The starting design was a 121-residue nanobody (VHH) against the cell shape determination protein CcmA from Chitinophagaceae.

Target sequence: MFKFKLKGSENQSPAISTSFIGAGAVFTGNLECQGDIRIDGTIKGNVRCMSKIVLGPEGVIEGDVFTREADIMGRVDGRVWTNELLYMRNNATVNGDILASKLMIDPTASFNGQCKMGANIVDLNTGNLSLALNG

Starting design: QVQLQESGGGLVQPGGSLRLSCAASGFTFSNLIMYWVRQAPEKGLEWVSVISDNGEFTLYADSVKGRFTVSRDNAKNTLYLQMNSLKPEDAAQYYCAKESTRSSYFADLVRGQGTQVTVSS

All structures and effects on binding were computed rather than measured. Numbering runs sequentially along each chain, without an antibody scheme.

On the binder's CDR2 side, Val50, Ser52, Phe57 and Leu59 gathered around target Trp81, while Asp53 formed a salt bridge with target Arg48. In CDR3, Glu99 paired with target Arg79, and Ser104, Tyr105 and Phe106 lay around target Asp97. Framework Trp47 rested on the target's Gly118 and Ile121. Each candidate was built on, and compared with, the best design so far, called the reference.

## Candidate 1

Following F57L+S103E, the binder was predicted to bind far more weakly, with no reliable pose. Phe57 had covered the target's Met50, Phe66, Thr67 and Trp81, whereas Ser103 only grazed target Arg79. Leucine may have filled the aromatic patch poorly, though the two effects could not be separated.

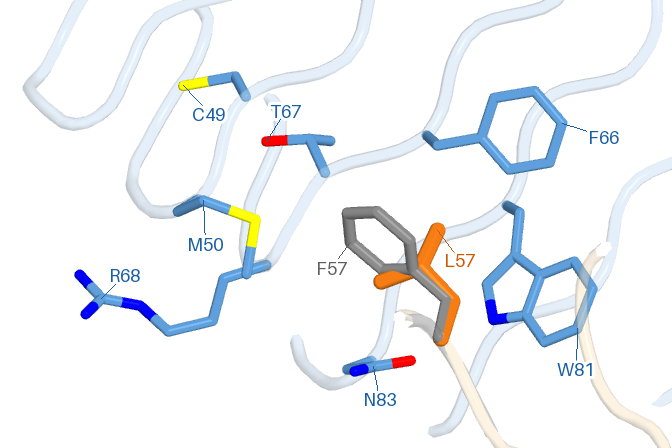
F57L overlaid on the earlier pose, with the old side chain gray, the new one orange, and target residues including Met50, Phe66 and Trp81 blue. Each close-up shows one of several predicted models, with close polar atoms joined by dashes; the description keeps to bonds found in a majority of the models.

## Candidate 2

F57R+L59F was evaluated, and predicted binding fell far below the reference. Both original side chains had touched target Trp81. The variant could not be placed with confidence, but arginine would have brought a charge onto a largely nonpolar surface.

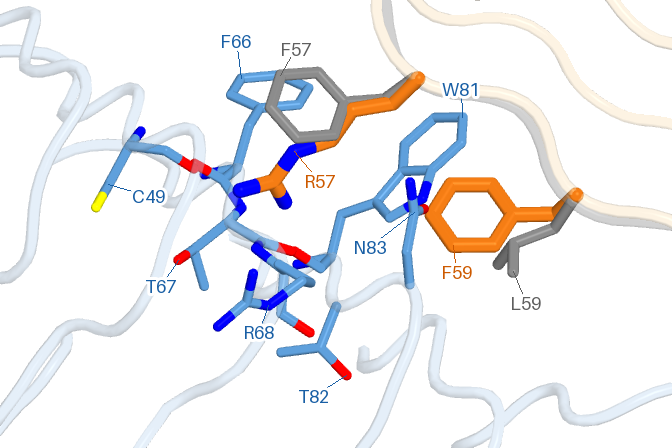
F57R+L59F overlaid on the earlier pose, near target Phe66, Thr67 and Trp81.

## Candidate 3

Against the target, F57Y+Y105V was predicted to perform far worse, and its pose was uncertain. Tyr105 had hydrogen-bonded to the backbone of target Gly96 and Asn112. Valine lacked both its reach and its hydroxyl, while Tyr57 added a polar group beside target Phe66.

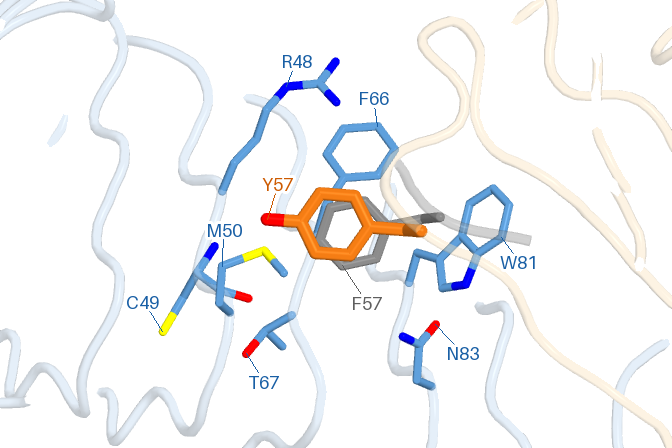
F57Y beside target Met50, Phe66 and Trp81.

## Candidate 4

With I51Y+F106Q, modelled binding was far weaker and no dependable pose emerged. Ile51 had scarcely met target Trp81, but Phe106 had lain against the target's Arg79, Asp97, Leu99, Gln114 and Lys116. Losing that ring, or crowding CDR2 with tyrosine, could have been responsible.

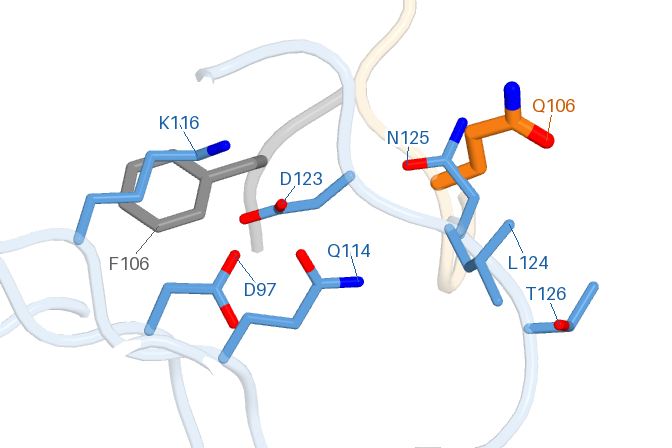
F106Q overlaid on the earlier pose, near target Asp97, Gln114 and Lys116.

## Candidate 5

S104G was evaluated alone and was predicted to bind more weakly than the reference. Ser104 had touched target Gly78 and shared a backbone hydrogen bond with target Asp97. Glycine may have loosened this arrangement, though there was no trustworthy pose to confirm it.

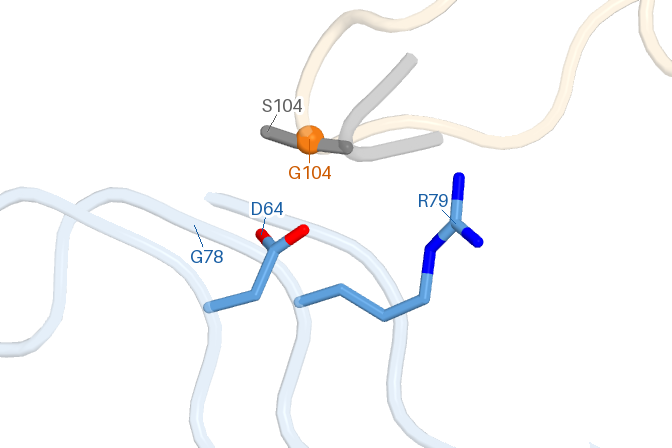
S104G beside target Asp64, Gly78 and Arg79.

## Candidate 6

The S52F+Y105H variant performed worse than the reference in the prediction, and its placement was unresolved. Ser52 had sat against target Phe66 and Trp81, perhaps leaving little room for a ring. Histidine may also have been too short to keep Tyr105's hydrogen bonds to the target backbone.

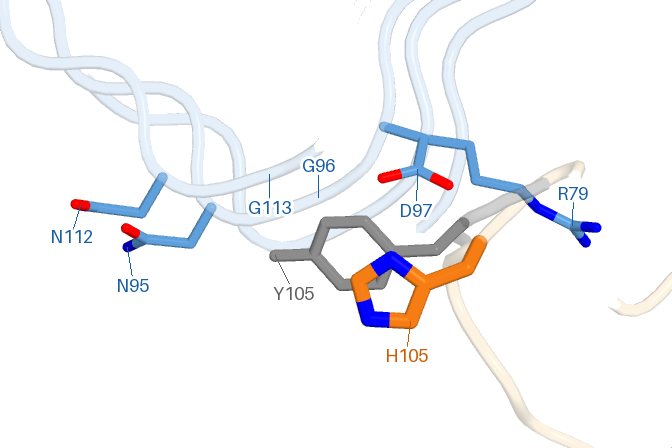
Y105H beside target Gly96, Asp97 and Asn112.

## Candidate 7

Following L59Y+Y105F, the binder was predicted to bind more strongly and became the reference. The pose shifted. Leu59 had touched target Trp81 and Leu99, while Tyr59 met Leu99, Lys116 and Gly118. Phe105 gave up the tyrosine's hydrogen bonds to target Gly96 and Asn112 and lay across Arg79 to Trp81 and Asp97 to Leu99, with its backbone bonded to Asp97.

Removing the hydroxyl plausibly let the ring settle on a more hydrophobic site, although neither mutation was tested alone. Elsewhere, binder Glu56 gained contact with target Met50, and binder Ile33 lost contact with target Arg79, among other adjustments.

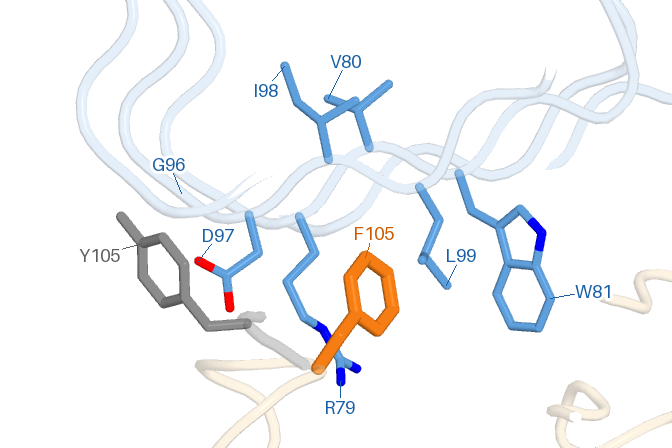
Y105F among target Arg79, Trp81, Asp97 and Leu99.

## Candidate 8

S52I+R102Y was evaluated, and computed binding was far weaker, with no settled pose. Arg102 had made a backbone hydrogen bond to target Arg79 despite their like charges. Any relief from removing that repulsion may have been outweighed by a disturbed loop, or by isoleucine crowding target Trp81.

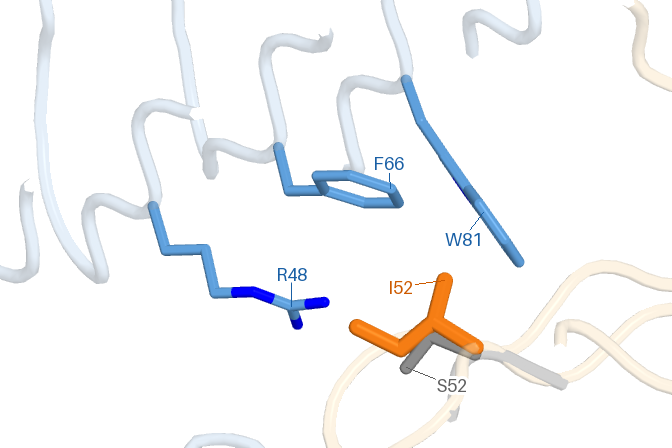
S52I overlaid on the earlier pose, near target Arg48, Phe66 and Trp81.

## Candidate 9

Against the target, I51D+F106W was predicted to do far worse and could not be positioned reliably. Phe106 had rested on target Asp97 and Gln114 to Lys116, where tryptophan may have been too large. Aspartate at the normally inward-facing position 51 could also have unsettled CDR2.

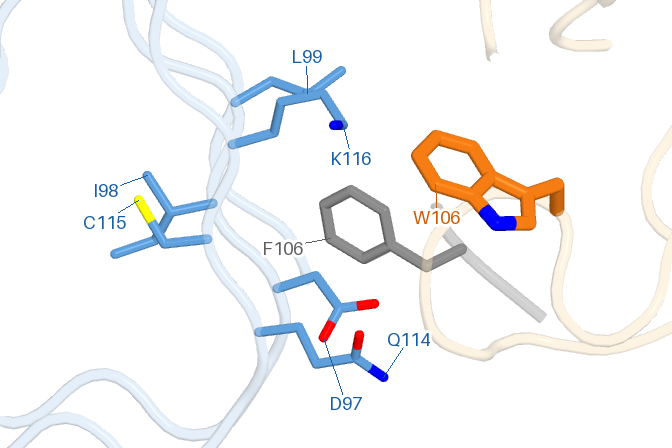
F106W overlaid on the earlier pose, near target Asp97, Cys115 and Lys116.

## Candidate 10

After G55Q+F106N, expected binding was far weaker and the pose was in doubt. Gly55 had made no lasting target contact, but may have helped CDR2 turn. Asparagine at 106 offered less surface than phenylalanine for target Gln114 to Lys116.

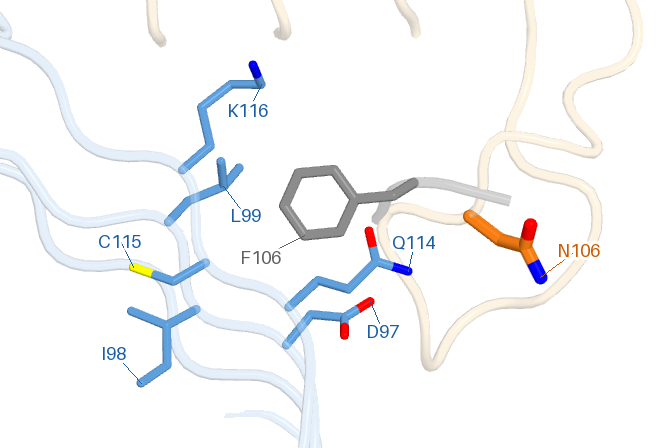
F106N overlaid on the earlier pose, near target Gln114, Cys115 and Lys116.

## Candidate 11

F57Y+S104Y was evaluated and predicted to bind far more weakly, without a credible pose. It added a hydroxyl to the ring lying on target Phe66 and Trp81, and put a bulky group where Ser104 had hydrogen-bonded to target Asp97. Either could have spoiled the fit.

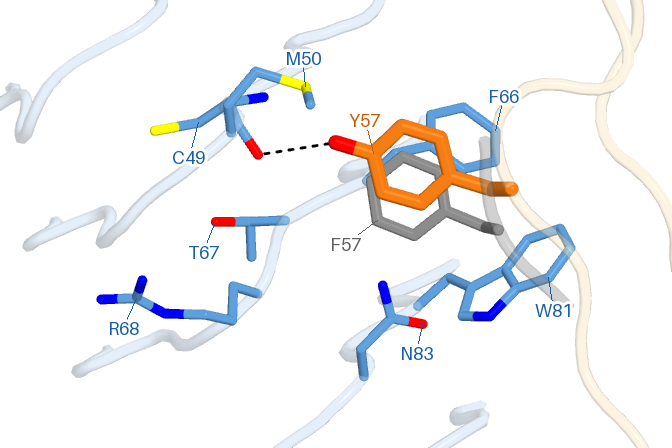
F57Y beside target Phe66, Trp81 and Asn83.

## Candidate 12

The F57L+F105Y variant fared far worse than the reference in the prediction, leaving its contacts uncertain. It removed the CDR2 ring from target Trp81 and restored a hydroxyl at 105, which may have suited the site near target Val80 and Ile98 poorly.

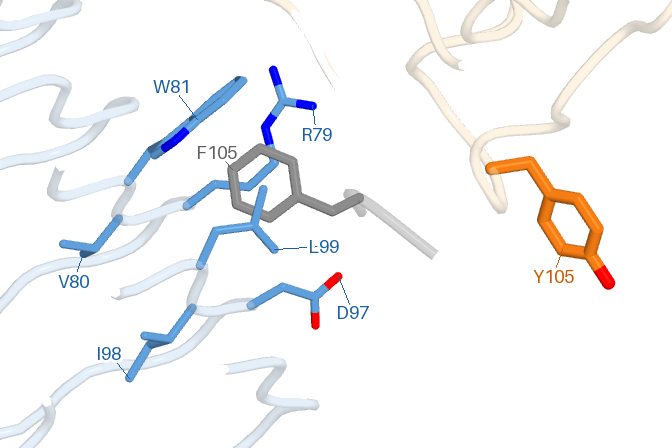
F105Y overlaid on the earlier pose, near target Val80, Trp81 and Ile98.

## Candidate 13

Following S52G+F57V, modelled binding was far weaker, and no clear pose was found. Both mutations shrank side chains that had touched target Trp81, probably leaving its ring less well covered.

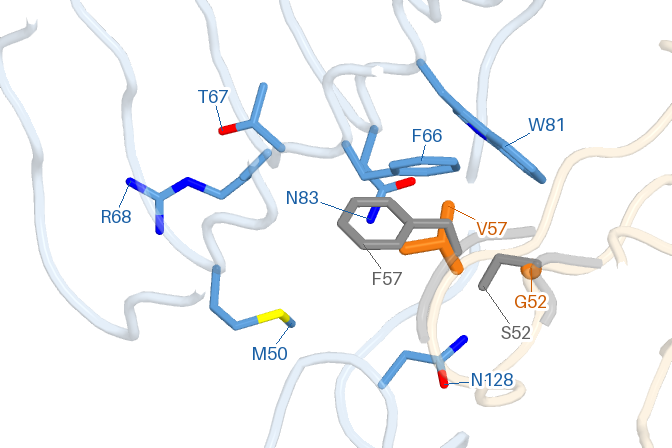
S52G+F57V overlaid on the earlier pose, near target Met50, Phe66 and Trp81.

## Candidate 14

F57N+S104K was evaluated, and predicted binding dropped far below the reference, with no secure placement. Polar asparagine was probably a poor substitute for the ring on target Met50, Phe66 and Trp81. Lysine might have paired with target Asp97, Ser104's former partner, but any such benefit was insufficient.

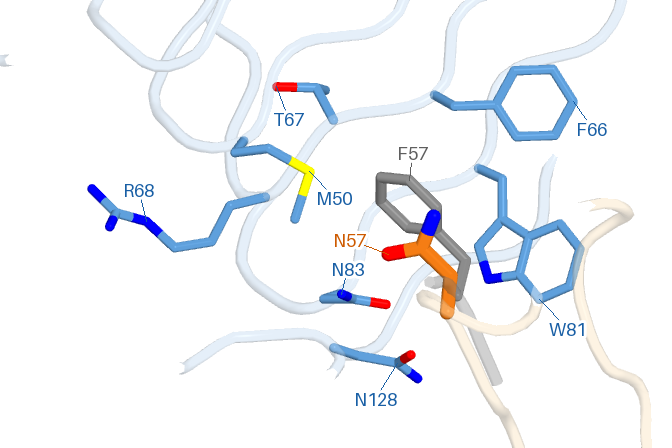
F57N overlaid on the earlier pose, near target Met50, Phe66 and Trp81.

## Candidate 15

Against the target, N54K+E56D was predicted to perform better, and both mutations were carried forward. Asn54 had only brushed target Arg48. In a shifted pose, Lys54 lay against it, despite the like charge, and formed a salt bridge with target Glu32. Asp56 kept Glu56's contact with target Met50 and added a salt bridge to Arg48. Matching both target charges likely explained the gain, though the share of each mutation was unknown.

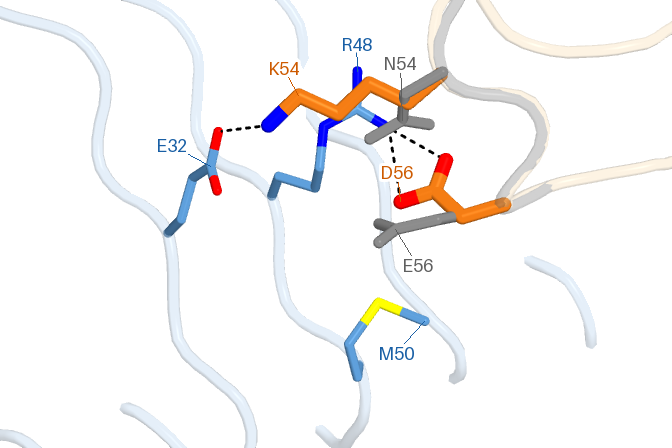
N54K+E56D beside target Glu32, Arg48 and Met50, with the old binder overlaid on the new pose.

## Candidate 16

Following F106T, the binder was predicted to bind more weakly. The pose moved, and Thr106 hydrogen-bonded to target Asp97 and still touched Gln114 and Lys116, but no longer Cys115. The new polar bonds apparently did not repay the loss of the large nonpolar ring.

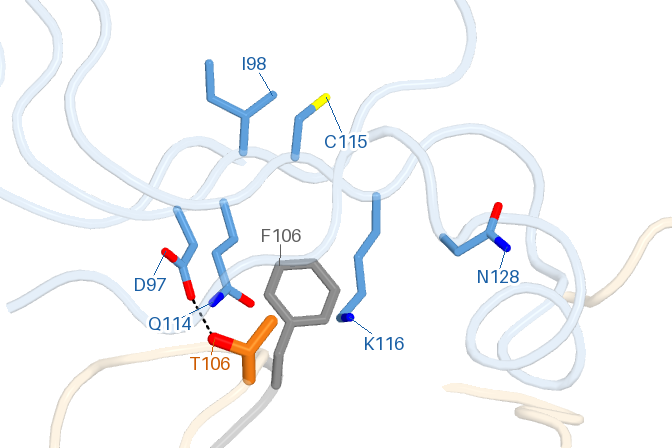
F106T beside target Asp97, Gln114, Cys115 and Lys116.

## Candidate 17

S104G was evaluated on the current reference, was predicted to bind more strongly, and was kept. Ser104's hydrogen bond to target Asp97 gave way to one from the Gly104 backbone to target Arg79. Binder Phe105 gained a backbone bond to target Lys116, while Trp47 lost contact with that lysine and Phe106 left target Asp97 and Gln114.

The same mutation had lowered predicted binding in candidate 5. Glycine's flexibility may have helped only after the intervening mutations had repositioned CDR3.

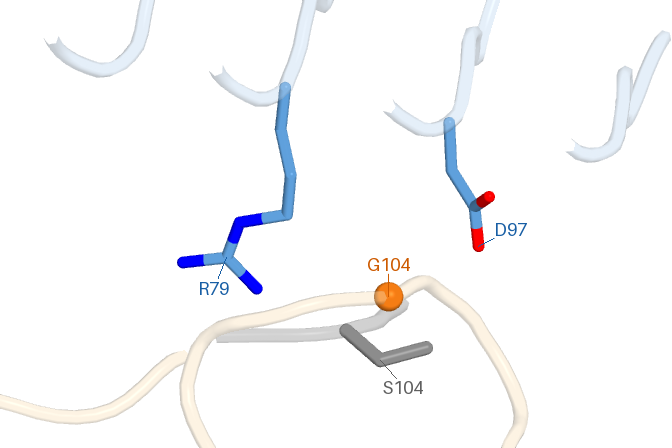
S104G beside target Arg79 and Asp97.

## The highest-ranked design

The best design carried N54K+E56D+L59Y+S104G+Y105F and ranked far above the start in predicted binding.

Final sequence: QVQLQESGGGLVQPGGSLRLSCAASGFTFSNLIMYWVRQAPEKGLEWVSVISDKGDFTYYADSVKGRFTVSRDNAKNTLYLQMNSLKPEDAAQYYCAKESTRSGFFADLVRGQGTQVTVSS

Its interface was modelled with moderate confidence. Beyond the contacts around target Trp81, binder Leu45, Leu109 and Arg111 lay along the target's C-terminal stretch, the latter two through backbone hydrogen bonds as well as packing.

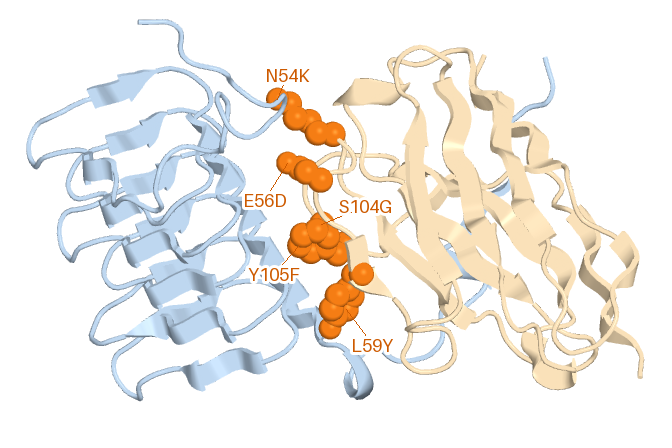
The final complex, with the target pale blue, the binder pale orange and side chains that differ from the start as orange spheres.

The predictions favored aromatic side chains around target Trp81: binder Phe57 toward Met50 and Phe66, Tyr59 toward Leu99, and Phe105 across Val80 and Ile98. They also favored phenylalanine at binder 106, which ended against target Lys116, Ile121 and Leu124. Around this core they preferred complementary charges, with binder Lys54 facing Glu32, Asp53 and Asp56 facing Arg48, and Glu99 facing Arg79. Glycine at binder 104 was favored only with the other retained mutations present.

The predictions disfavored every candidate that replaced binder Phe57, Phe106, Ser52 or Ile51. Of those mutations only F106T was tested alone, so the case for leaving the other three positions untouched rested on paired changes.